# Substitutions in a nanobody designed against SsgA

The starting design is a 118-residue nanobody (VHH) modelled against the strands and adjoining loops of SsgA, a sporulation protein from Streptomyces.

Target sequence: MAYHLDKSLDMELVLAPDEHVTVPASLRYGSDDPYAVTFAFHTGTEAPVTWTFARDLLADGVLRPTGDGDIRLWPSGAGHGMVLNLALSSPAGRARLAAPLRVVTDWLTHTYHLVPAGRETDDLDVEAELCRLLHGAG

Starting nanobody sequence: QVQLQESGGGLVQPGGSLRLSCAASGFNIDDYVISWVRQAPGEGREWVSSILSLFGLIYYADSVKGRFTIARDNVKNTLYLLMDSLKSDDTAVYYCARIDDPDGGISWGQGTQVTVSS

Modelled complex:
Amino acid sequence: MAYHLDKSLDMELVLAPDEHVTVPASLRYGSDDPYAVTFAFHTGTEAPVTWTFARDLLADGVLRPTGDGDIRLWPSGAGHGMVLNLALSSPAGRARLAAPLRVVTDWLTHTYHLVPAGRETDDLDVEAELCRLLHGAG
Amino acid sequence: QVQLQESGGGLVQPGGSLRLSCAASGFNIDDYVISWVRQAPGEGREWVSSILSLFGLIYYADSVKGRFTIARDNVKNTLYLLMDSLKSDDTAVYYCARIDDPDGGISWGQGTQVTVSS
Repeated sequence: MAYHLDKSLDMELVLAPDEHVTVPASLRYGSDDPYAVTFAFHTGTEAPVTWTFARDLLADGVLRPTGDGDIRLWPSGAGHGMVLNLALSSPAGRARLAAPLRVVTDWLTHTYHLVPAGRETDDLDVEAELCRLLHGAG
Repeated sequence: QVQLQESGGGLVQPGGSLRLSCAASGFNIDDYVISWVRQAPGEGREWVSSILSLFGLIYYADSVKGRFTIARDNVKNTLYLLMDSLKSDDTAVYYCARIDDPDGGISWGQGTQVTVSS
């Protein structure tokens, strides 16, 4: 059985110098694809725009500038104003967004509680770990 | 070399129309977030409109909604701002701007003057 950890958040999409618009988004993780995370951007159309990439890349990006090709990540700011920046690139175009760093980091930590690093292919007791997350769910 | 060149500005009476152009070279405009930004004399920059291919989205500032239309022609690699029902408050230098990747910097054109005066 596959288990999922999904988190809704607001992200800021860069339109121009000092101009942003809020885009509702979701962070998605499933134990059936344990090496990957998905950011889903809810732009008002029937289907969200999705971006799937390595969980380990996100783990690096919340700490330091990282990425290549079609996604780059880096933290910026201070204190409660810290954000994770995303620079997305594809044949369909480019965009730059920011997410609250604390929200992404907390959610990412929960994904590693569900499926620990280095244990992605193991037969883990996912039911016991999900139980623990539900009792501590915020 | 990345370049943006605005044109189509001029003097127009209130209620009139203009079409601004931003010719791009050195990059494909469909690949980037491209925006119109204006600056009136003695004031800061004011964002006007953006077009984002990745998300299929178009945004307008409240002050121009219903009067201005952003459009692009990928064959000519040119961005347009179609301005209708112009008011004196629309008097400004109009710039097109590209959100640069990966550093998040901005590439600016030289601007084109729009003057709305009776």

Numbering is sequential along each chain and follows no antibody scheme. In CDR2, L54 lies against target W51, L88 and G93 to A95, while F55 meets target L13, F41, T43, V49, A95 and L97. Binder S35 and S50 hydrogen-bond to the backbone of target L15, and D31 and Y32 of CDR1 engage target R94. CDR3 reaches target A16, P17 and R72.

All structures and binding effects are computed rather than measured, and may be mistaken. Each mutant is built on and compared with the current lead, initially the starting design.

## L54G/D103E

With L54G/D103E, predicted binding to SsgA drops. Glycine removes the CDR2 side chain that rests on target W51 and L88, whereas D103 in CDR3 has no stable contact to lose. Lost packing is the likelier cause, but the substitutions are not separated and the mutant cannot be placed reliably. Neither is kept.

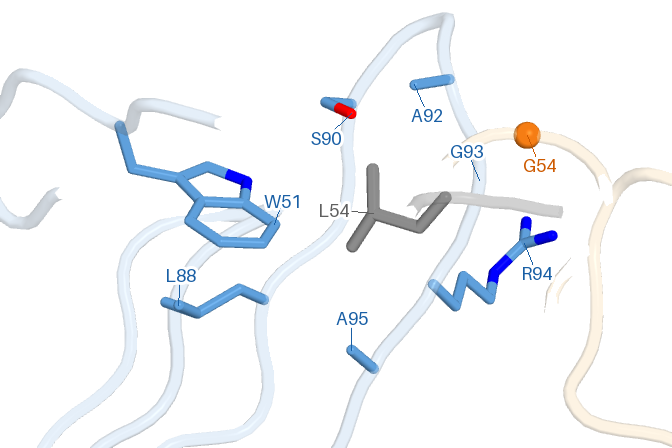
L54G near target W51, L88 and A95, with the old side chain gray, the new one orange and target residues blue. The close-ups each come from a single predicted structure, whose polar contacts are dashed; the text goes by what most predictions agree on, which may be fewer bonds.

## I99L

Introducing I99L raises the nanobody's predicted affinity. This CDR3 residue shifts its contact from target A16 to V14. Leucine matches isoleucine in size but branches farther from the backbone, which may fit this nonpolar stretch of strand better. The mutant becomes the current lead.

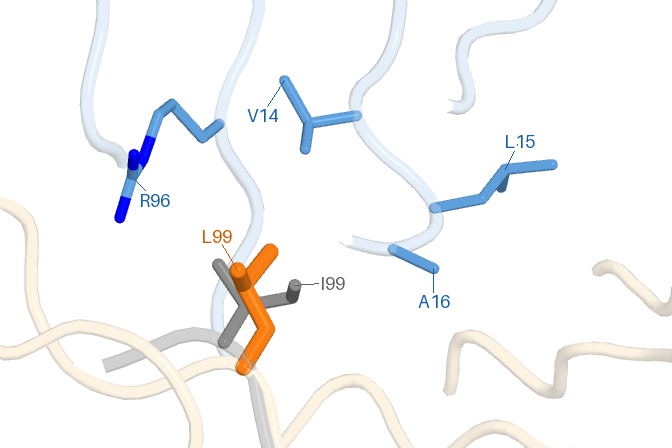
I99L near target V14, L15, A16 and R96.

## S53T

When S53T enters the current lead, modelled binding holds steady. Serine and threonine both only graze target A92 from CDR2, so the added methyl group appears to have little to act on. S53 stays.

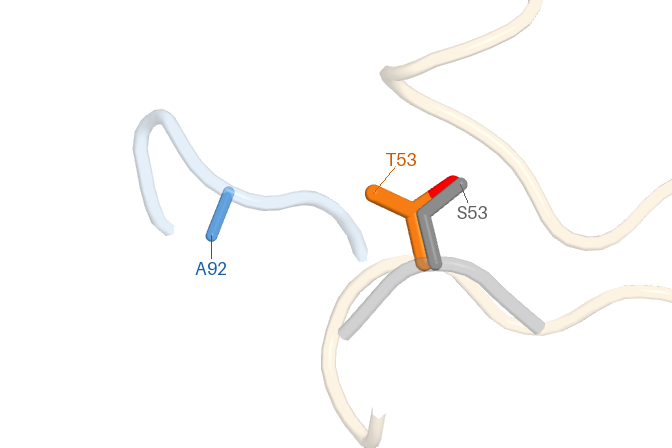
S53T beside target A92.

## L54S

The computed effect of L54S is a large reduction in binding. Leucine contacts target W51, L88 and A92 to A95, while the serine mutant has no dependable modelled position. A small polar side chain probably cannot cover this largely nonpolar patch. L54 is retained.

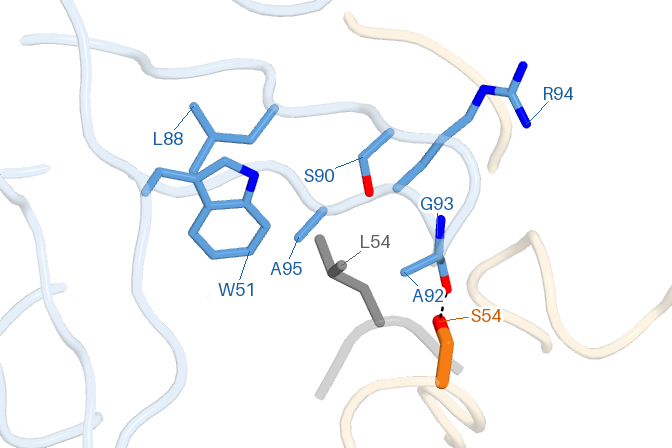
L54S with target W51, L88 and A92 to A95.

## S35Y

For S35Y, predicted affinity is up. In CDR1, serine's hydrogen bond to the target L15 backbone gives way to tyrosine packing against target A16 and P17. Binder L99 also reaches P17, while binder V33 leaves L15. The added nonpolar contact plausibly outweighs the lost bond, and S35Y joins I99L in the current lead.

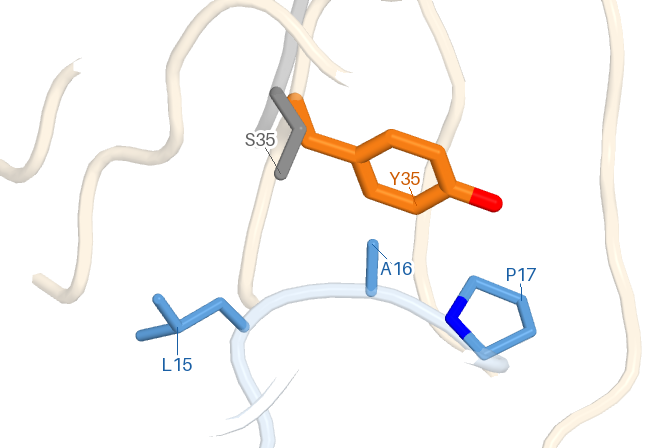
S35Y near target L15, A16 and P17.

## L54M/D100K

Predicted binding stays level with L54M/D100K. Methionine keeps most of leucine's contacts and the backbone hydrogen bond to target A92, trading packing on A92 for target S89. In CDR3, D100 only brushes target R96, and lysine finds no lasting partner. The backbone of binder D31 gains a hydrogen bond to target R94. Another long hydrophobic residue thus seems acceptable at position 54, but the pair is not carried forward.

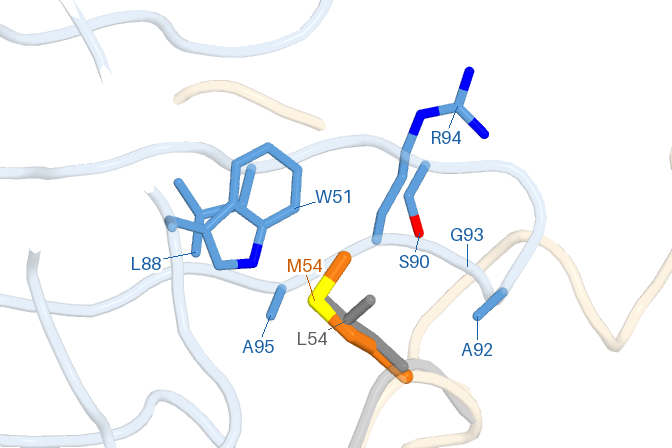
L54M with target W51, L88 and A92 to A95.

## F55M

Introducing F55M lowers computed affinity. Methionine still touches target L13, F41, V49 and L97 but loses T43 and A95, suggesting that a flexible chain fills this hydrophobic site less fully than a ring. Target R94 gains a hydrogen bond from the binder D31 backbone and a salt bridge with binder D101, which apparently do not compensate. F55 remains.

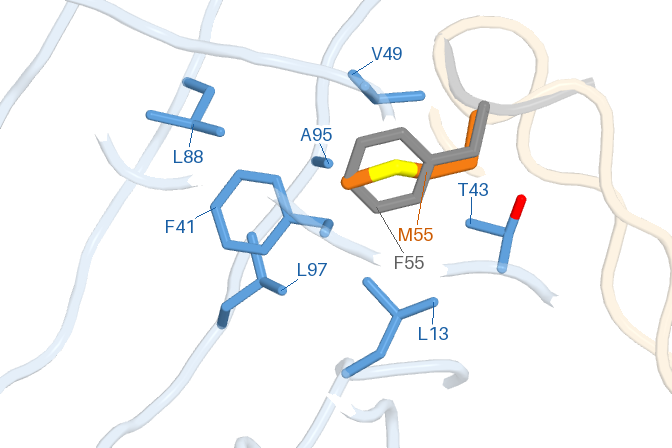
F55M among target L13, F41, T43, V49, A95 and L97.

## Y59F

When Y59F is introduced, expected binding is about the same. Either ring at this CDR2 position rests on target L15 and V21, so the hydroxyl appears dispensable. A salt bridge also forms between binder D103 and target R72, without evident benefit. The current lead is unchanged.

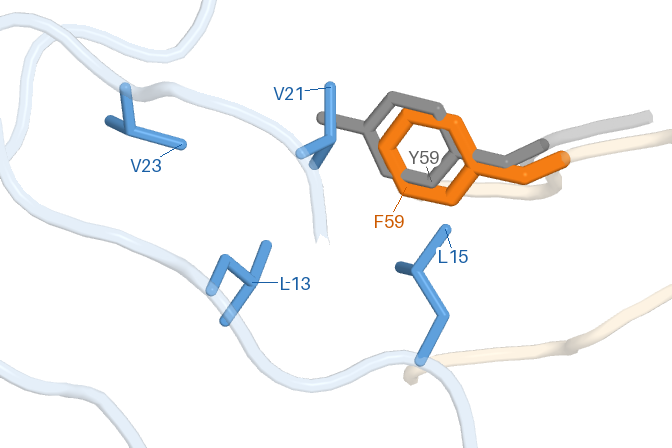
Y59F near target L13, L15, V21 and V23.

## L54T

Relative to the current lead, L54T greatly reduces predicted binding. The mutant's placement is too uncertain to assign new contacts. Threonine is short, polar and branched near the backbone, and probably cannot reproduce leucine's reach to target W51 and L88. The substitution is discarded.

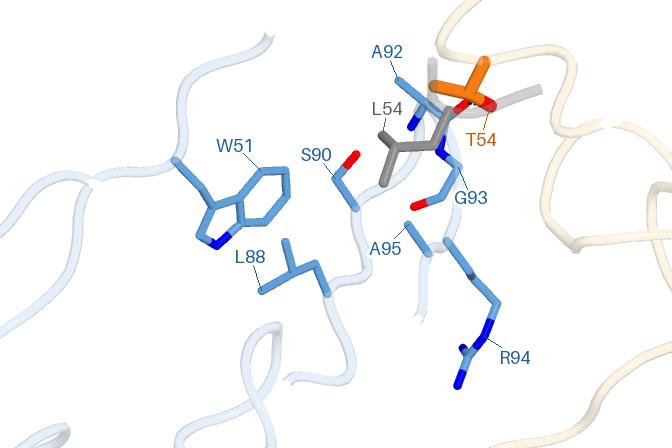
L54T with target W51, L88 and A92 to A95.

## Y35F

For Y35F, computed affinity is flat. Phenylalanine preserves the packing on target A16 and P17, implying that the hydroxyl contributes little. Binder L99 loses P17, while binder D31, W47 and P102 add contacts with target R94, A16 and R72, respectively. Y35 is kept.

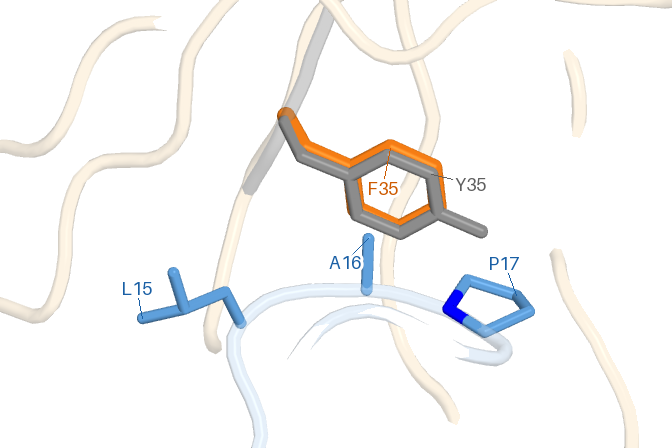
Y35F near target L15, A16 and P17.

## N28T/L52I

With N28T/L52I, predicted binding rises. Position 28 in CDR1 has no persistent target contact before or after. In CDR2, L52 touches target L13 and L15, whereas I52 touches only L13. The binder D31 backbone gains a hydrogen bond to target R94, but that bond also appears in mutants that do not improve. The contacts leave the gain unexplained, and neither substitution can be credited alone. Both enter the current lead.

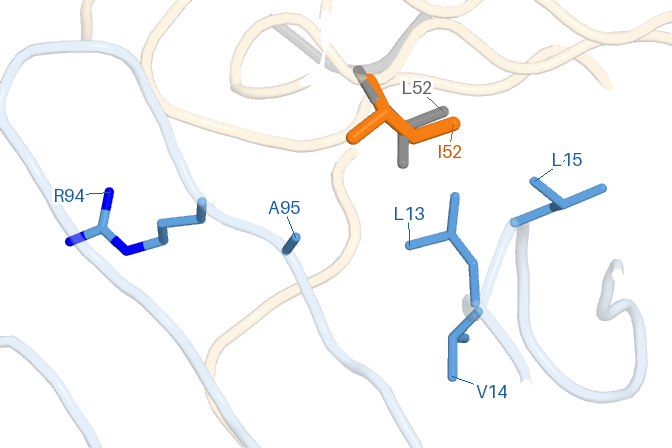
L52I near target L13, V14, L15, R94 and A95.

## Y35M

Introducing Y35M maintains modelled affinity. Methionine keeps the contact with target A16, although both it and binder L99 are now out of contact with target P17. Binder I52 picks up target L15. Nonpolar bulk against A16 may therefore matter more than an aromatic ring. The current lead retains Y35.

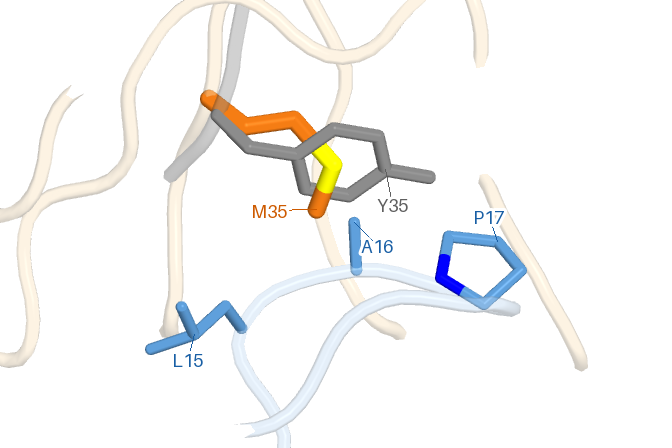
Y35M near target L15, A16 and P17.

## D31Q

When D31Q is made in the current lead, predicted binding holds steady. Both hydrogen bonds from this CDR1 residue to target R94 persist. They use the binder's main chain, which probably explains why losing the negative charge matters little. D31 stays.

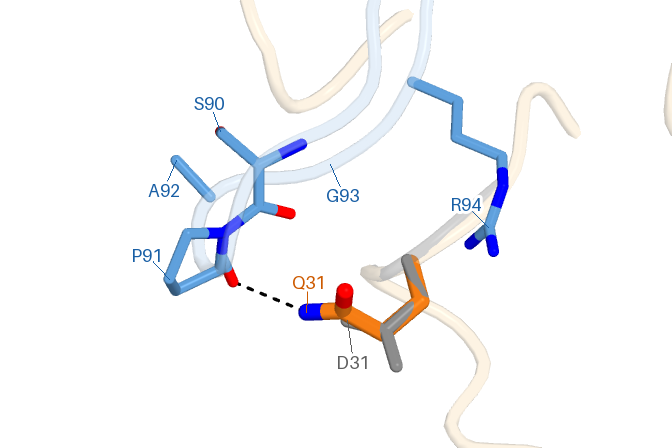
D31Q beside target S90 to R94.

## Y35S/I52L

The modelled effect of Y35S/I52L is a large loss of binding. Serine exchanges packing on target A16 and P17 for its original hydrogen bond to the L15 backbone, and L52 again touches both target L13 and L15. Binder V33 and W108 gain target L15 and P17, respectively, while binder L99 loses P17 and binder D100 loses its backbone hydrogen bond to target R96. Both reversions may contribute, and neither is adopted.

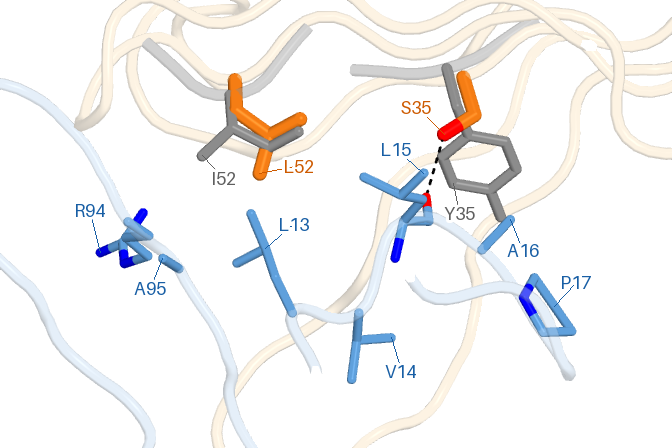
Y35S and I52L with target L13 to P17, R94 and A95.

## Y35S/P102Y

For Y35S/P102Y, predicted affinity is down. Serine again replaces packing with a hydrogen bond to the target L15 backbone. In CDR3, P102 lies on target W74 and A87, whereas tyrosine meets R72. Binder I52 and W108 gain target L15 and P17, binder L54 and L99 lose packing on target A92 and P17, and binder D31 loses its bond to the target R94 backbone. The decline fits a cost for serine at position 35, but the separate effect of P102Y is unknown. The pair is not kept.

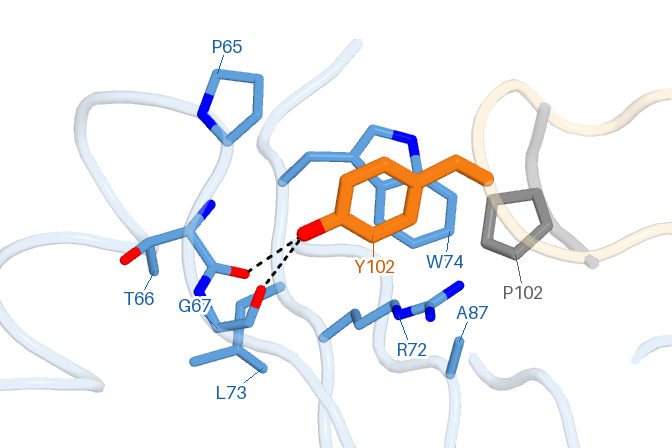
P102Y near target R72, W74 and A87.

## N28T/S35Y/L52I/I99L

The best design overall carries N28T/S35Y/L52I/I99L. It is predicted to bind far better than the starting design, and its interface is modelled with confidence.

Final nanobody sequence: QVQLQESGGGLVQPGGSLRLSCAASGFTIDDYVIYWVRQAPGEGREWVSSIISLFGLIYYADSVKGRFTIARDNVKNTLYLLMDSLKSDDTAVYYCARLDDPDGGISWGQGTQVTVSS

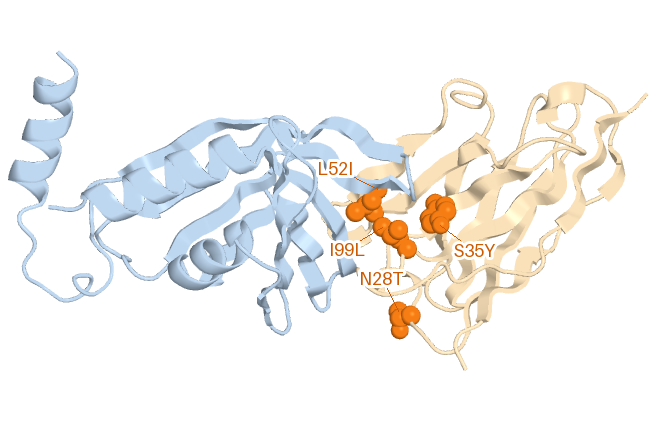
The final complex, with SsgA pale blue, the nanobody pale orange and side chains that differ from the start as orange spheres.

## What the predictions favor against SsgA

The predictions favor well-fitted hydrophobic side chains. Binder position 54 suits leucine, and apparently methionine, against target W51 and L88. Position 55 prefers phenylalanine in the site around target L13, F41 and V49. Position 35 accepts tyrosine, phenylalanine or methionine against target A16, and position 99 prefers leucine to isoleucine beside target V14. Binder I52, next to target L13, is favored in combination with T28.

Conservative changes at binder positions 53 and 59 make little predicted difference, as does glutamine at 31, where the backbone supplies the hydrogen bonds. The models argue against small or short polar residues at 54, methionine at 55, and serine at 35, even though that serine offers a hydrogen bond.